Q: The target is a bacterial DUF302 domain-containing protein, possibly just one domain of it: MLLIIVRTDHTTDKLVSVIESKGMKVFARVDHQKNAQSADLSLRPTQVVMFGNPKAGTPLMNCEQTVAIDLPQKILISEDADKKVWLSYNNPDYLKTRHNIKGCDTEIANISKALNAISTAATAK

The starting design is a 63-residue minibinder: LSREEIERRIREAIRRALREARERGLEGQLINVLVPIPDRNGIIHILPLRVRVSEDDEEVEVQ

Here is the predicted structure of the unmutated complex.
Amino acid sequence: MLLIIVRTDHTTDKLVSVIESKGMKVFARVDHQKNAQSADLSLRPTQVVMFGNPKAGTPLMNCEQTVAIDLPQKILISEDADKKVWLSYNNPDYLKTRHNIKGCDTEIANISKALNAISTAATAK
Amino acid sequence: LSREEIERRIREAIRRALREARERGLEGQLINVLVPIPDRNGIIHILPLRVRVSEDDEEVEVQ
């Protein structure tokens, strides 16, 4: 069976496009590899896309204001030592535990579904 | 996560996706398979793969 590994730059560009097509705002795109290179340091490809929608984040911050330290949502796109490209994000269920959030189960579930849907669309052909 | 555990999750995700694709009659097509790997630090890691749908079950090899 043949496995085809996607490239980091194509994945990040597609991720930004998918986020914007869903009516969300991209706040920042951080290229940690380029930042490392500017300091004469090596890092494998490592990019972060920060994005959000106040309609999703505001209800969660009303449940527990400290969650704001982990918002807006972010997706890490990184290449490992075997040249595999990963998308990584904070598990919204863990945010509930980290911030001792009482309630907001529907909001947490919706964020989890959105992150999965965005990641799926960003890695499609 | 250990390399062995990642490889096991990749195989399981690929086999599940191939079974579902065959049930939908997608033999011969290239499909996207997402391999979600939650960790104990509250992060979900997703490995996206593209896999060709075969008509037979074959041993899945991890890269």

Where do they meet?

A: The binder's second strand pairs with a target strand, with binder G42, I44 and I46 making backbone hydrogen bonds to target N91, Y89 and L87, respectively. Binder I37, H45 and L47 gather around target W86, while binder L34, P48 and R50 reach target T120, T123 and K125. All structures and affinity changes here are computed estimates, which experiments would have to confirm.

Q: What does I44T/I46F/L47Y/E61M do?

A: Predicted affinity is far lower, so the starting sequence remains the working design. Binder I44 and I46 lay against target Y89, and binder L47 against target K84 and W86, but the mutant cannot be placed reliably. A polar threonine and bulkier rings may suit this strand poorly.

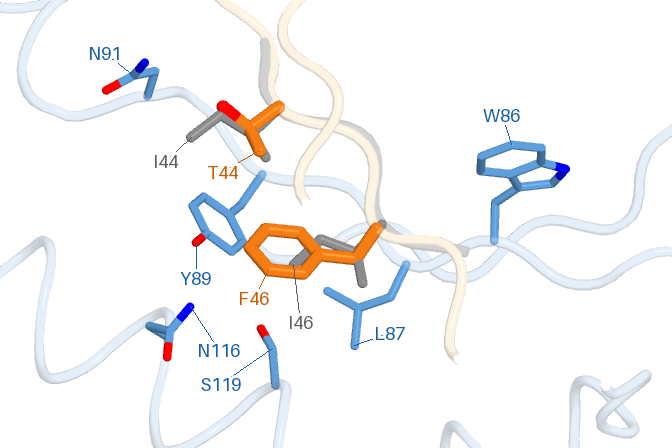
I46F and I44T near target L87, Y89 and N91, with old side chains gray, new ones orange and target residues blue. In every panel, a dashed line is a polar contact in that particular model; the text counts only contacts that most of the models share.

Q: And I14L/N41Y/R50Y/E58V?

A: This is expected to enhance affinity and becomes the working design. Y50 keeps arginine's contact with target K125 and adds a hydrogen bond to the target's T123 backbone. Removing a positive charge beside lysine plausibly helps, though other things change too. Binder positions 14 and 58 leave target M1, and in a shifted pose binder N32 hydrogen-bonds to target T123.

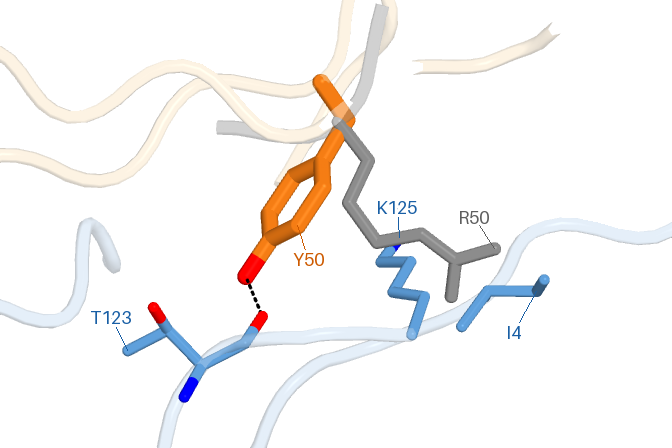
R50Y beside target I4, T123 and K125.

Q: How does I46M/Y50E compare with that?

A: It is expected to reduce affinity sharply, and no dependable pose emerges. Glutamate might attract target K125, but it removes the ring that rested there. Flexible methionine may also fit target L87 and Y89 less well than isoleucine.

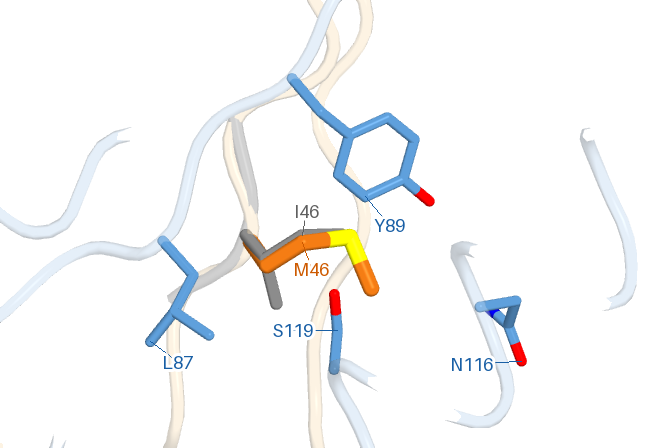
I46M near target L87 and Y89.

Q: What about L34I/P48L?

A: Predicted affinity is much lower. Unlike proline, L48 has a backbone NH, and it gains a backbone hydrogen bond with target V85. But the pose shifts, binder residue 34 moves from target S119 and T120 to T123, and binder N32 loses its bond to that threonine's side chain. The new contacts apparently fail to offset the rearrangement.

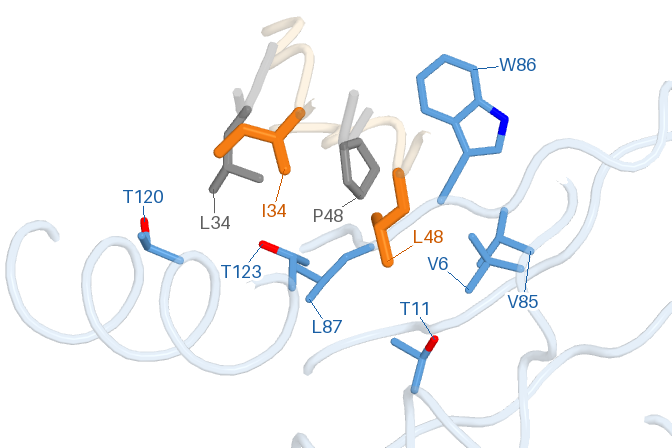
P48L and L34I among target V85, L87, T120 and T123.

Q: What happens with G42A/I43F/I44Y/H45L?

A: A large drop in affinity is predicted, with the binder's placement uncertain. Binder G42 and I44 paired with the target backbone, where larger residues may crowd the strands. Leucine also cannot reproduce the hydrogen bond from binder H45 to target S88.

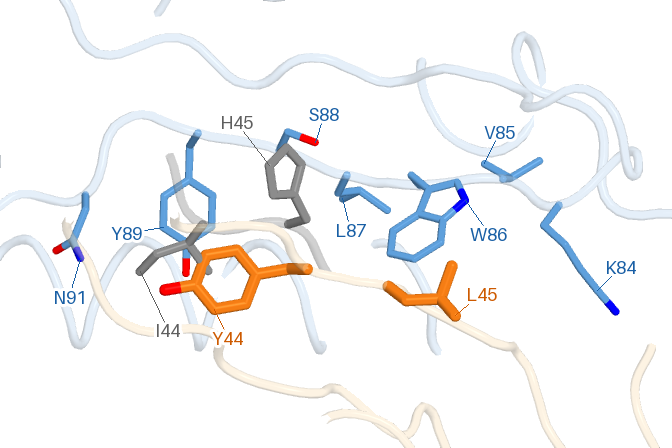
I44Y and H45L laid onto the earlier design's pose, near target W86, S88 and Y89.

Q: And L30M/L34V/P38V/Y50A?

A: Predicted affinity is lower. Alanine gives up tyrosine's contacts with target T123 and K125, and the shorter V34 leaves target S119 and T120. As the pose shifts, binder N32 loses its bonds to target T123. A new salt bridge from binder R3 to target D82 seems insufficient compensation.

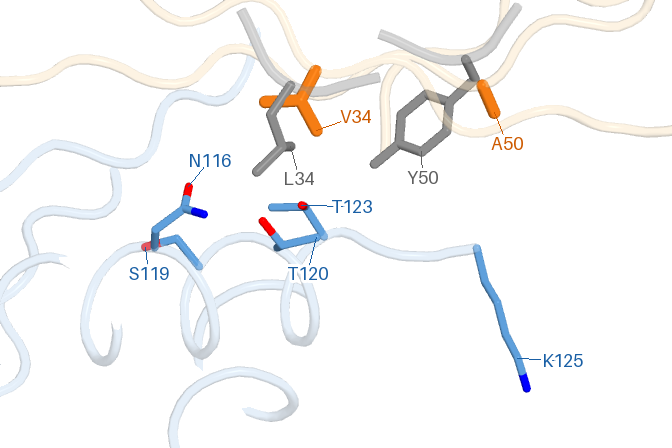
L34V and Y50A near target S119, T120, T123 and K125.

Q: How does G42S/P48N fare?

A: It is expected to reduce affinity greatly, leaving no reliable pose. Binder P48 sat against target L87 and T123, where polar asparagine may be a poor substitute. Serine adds a side chain where glycine bonded to target N91, so either mutation could be responsible.

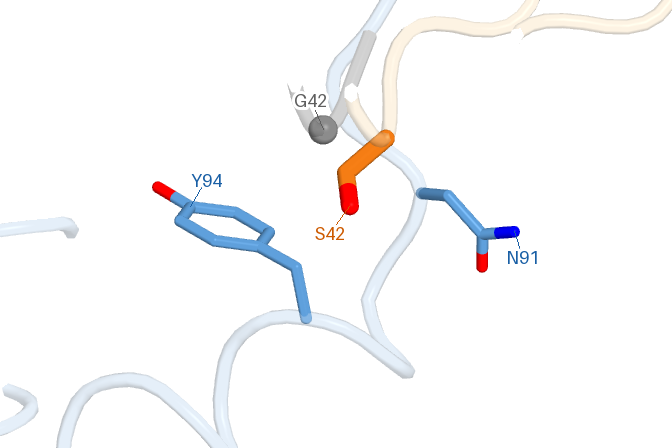
G42S beside target N91 and Y94.

Q: What does R9H/P36V do?

A: Predicted affinity is higher, and both mutations are carried forward. V36 brushes target N116, while binder position 9 has no lasting contact before or after. Binder N32 and L34 even lose some contact, so the interface does not explain the gain. Valine may simply suit the binder's first strand better than proline.

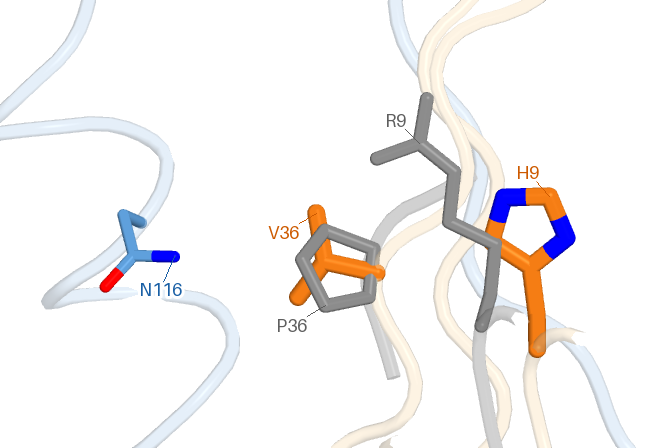
P36V and R9H, shown with target N116.

Q: And Q29H/D56E?

A: This pair of loop mutations is expected to reduce affinity. H29 stays clear of the target, and E56 only grazes target M1 and L2. The cost may be indirect: the pose shifts, and binder Q63 loses its hydrogen bonds to target R7 and V85.

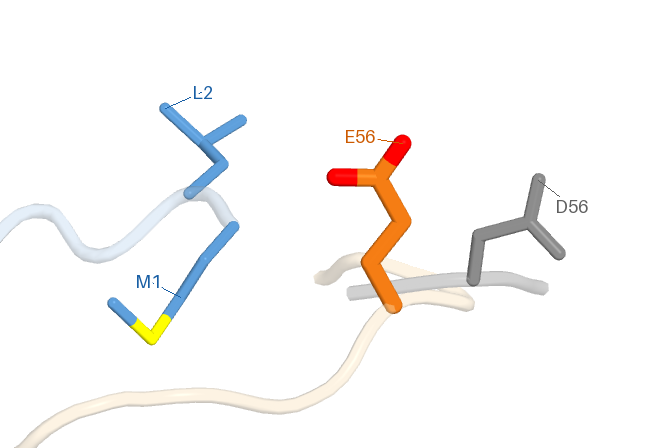
D56E near target M1 and L2.

Q: What about L30D/Y50R?

A: Predicted affinity is lower. Arginine still lies against target K125, but brings like charges together and lacks tyrosine's bond to the target's T123 backbone, both plausible costs. Binder position 30 also loses its light touch on target K125, and binder Q63 leaves target K84 and V85.

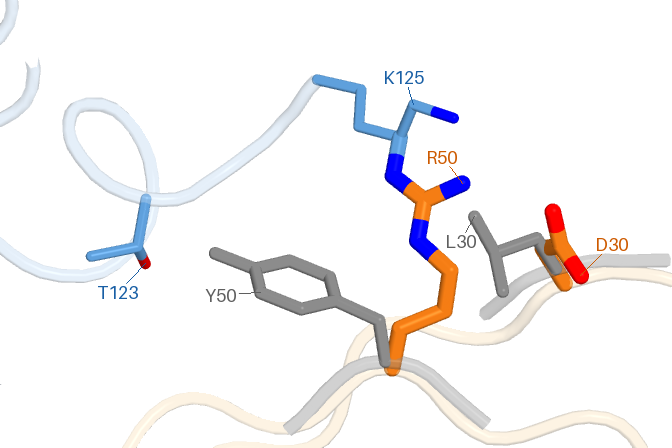
Y50R and L30D beside target T123 and K125.

Q: How does V36Y/Q63L turn out?

A: The mutant has lower predicted affinity. Y36 gains a hydrogen bond to target N116, and L63 finds target I4, I5, V6 and K125. However, glutamine's bonds to target R7 and V85 disappear, which may outweigh the added packing.

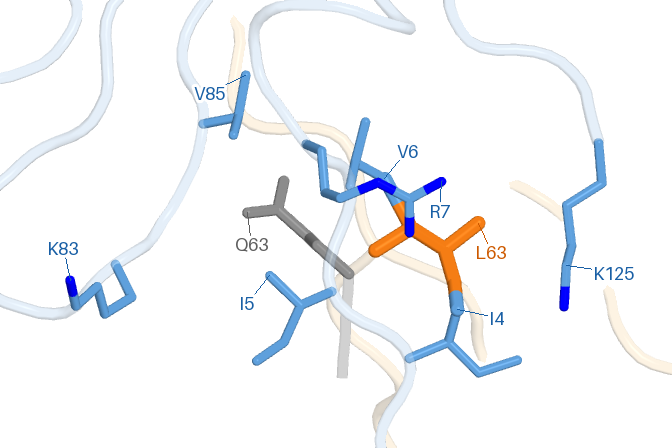
Q63L among target I4, V6, R7, V85 and K125.

Q: And I46T/Y50R?

A: It is expected to reduce affinity. T46 keeps the backbone pairing with target L87 and adds a hydrogen bond there, but no longer packs against that leucine, suggesting that nonpolar bulk matters. R50 again lacks the bond to target T123, so the blame cannot be separated.

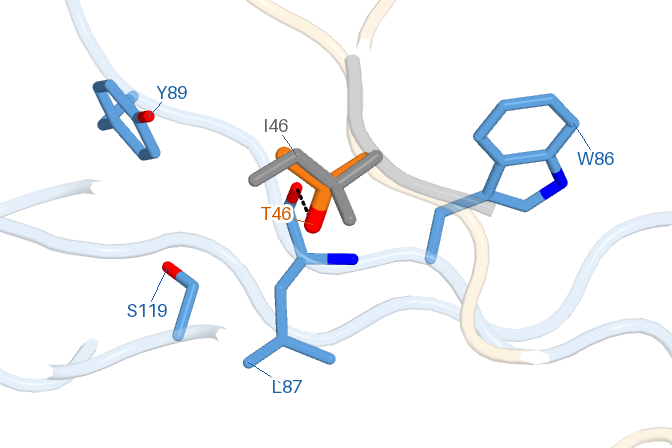
I46T near target L87 and Y89.

Q: What comes of G42V/I43T/I44L/H45L?

A: Predicted affinity is far lower, and the mutant has no trustworthy placement. Valine may crowd the spot where glycine paired with target N91. L44 changes the shape offered to target Y89, and L45 removes the side chain that bonded to target S88.

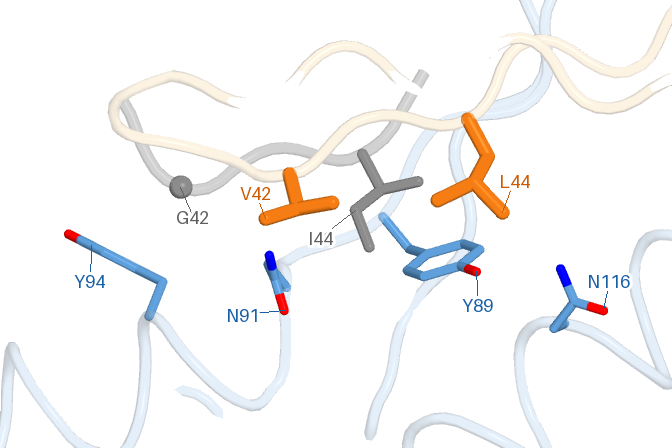
I44L and G42V laid onto the earlier design's pose, near target Y89, N91 and Y94.

Q: What about L34I/H45S?

A: Affinity is expected to fall steeply. Both positions keep their partners, I34 with target T120 and S45 with target W86 and S88. Yet the pose shifts, and binder I46 loses its packing against target L87 and Y89. That may matter more than the new hydrogen bond from binder D39 to target N91.

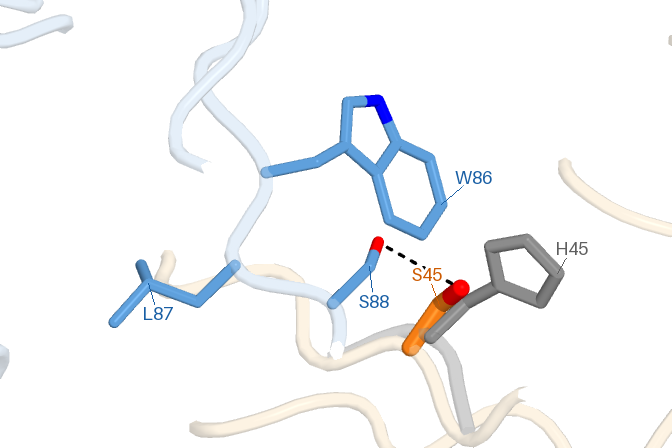
H45S beside target W86, L87 and S88.

Q: And I10K/E23R?

A: Predicted affinity is higher, making this the working design. Both positions lie in the binder's first helix, without persistent target contact before or after, so the effect is presumably indirect. Binder L1, Y50 and V62 gain packing against target W86, V6 and I4, respectively, while contacts from binder L47 to target K84 and binder Q63 to target R7 lapse.

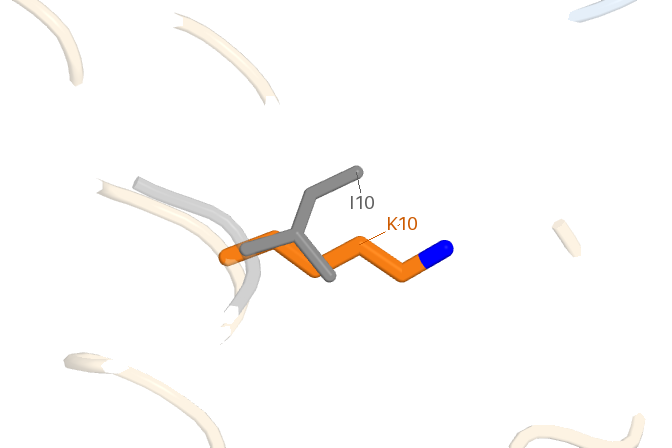
I10K, with no target residue close enough to draw.

Q: What does E20R/D56E do?

A: It is expected to reduce affinity. Neither the helix position nor the loop position engages the target, before or after. The packing just gained by binder L1, Y50 and V62 disappears, which may account for the decline, though the link to these mutations is unclear.

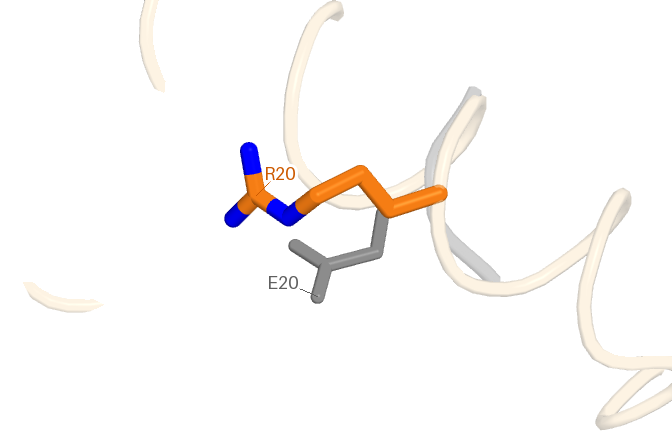
E20R, with no target residue near enough to show.

Q: And L1F/I44V/L47F/E61D?

A: Predicted affinity is much lower. V44 keeps isoleucine's partners and F47 adds contact with target K84, but F1 loses leucine's contact with target W86. Binder P48, Y50 and V62 also come away from target L87, V6 and I4, suggesting a looser hydrophobic fit overall.

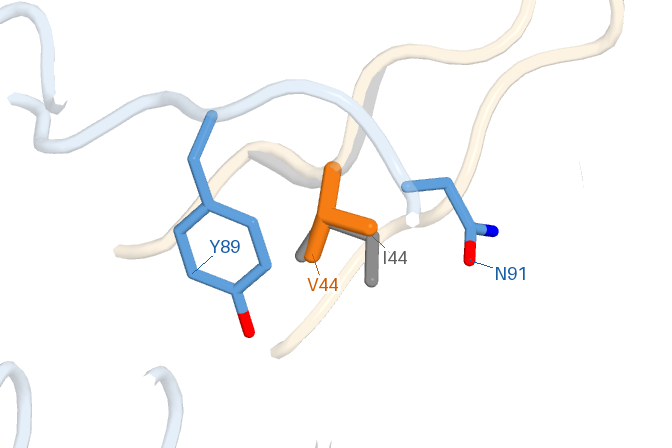
I44V beside target Y89 and N91.

Q: Which design comes out best overall?

A: The one carrying R9H/I10K/I14L/E23R/P36V/N41Y/R50Y/E58V. Its predicted affinity is far higher than the starting design's, and its interface is modelled with confidence. Its sequence is: LSREEIERHKREALRRALREARRRGLEGQLINVLVVIPDRYGIIHILPLYVRVSEDDVEVEVQ

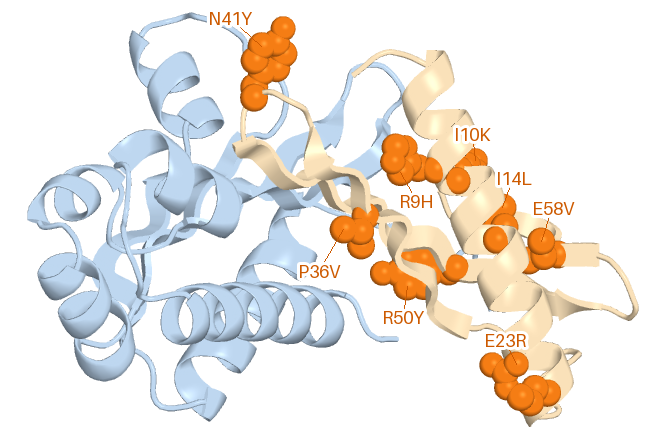
The whole final complex, with the target pale blue, the binder pale orange and side chains that differ from the start as orange spheres.

Q: So what does this target want from a binder?

A: The predictions favor a strand paired with target L87, Y89 and N91. On the binder, that means glycine at 42, isoleucines at 44 and 46, histidine at 45 and proline at 48. Binder L1, I6, I37 and L47 supply aliphatic cover for target W86, and binder L34 rests against target T120.

Around that core, they favor tyrosine at binder position 50, which can both lie against target K125 and bond to the target's T123 backbone. Binder Q63 offers a polar partner for the target's V85 backbone, and binder R3 a positive charge for target D82.

They disfavor adding a side chain at binder position 42, putting charge or alanine at 50, placing a beta-branched residue at 34, or reshaping the paired strand, even when new hydrogen bonds appear. Because every mutant combines mutations, these preferences for individual positions remain inferences.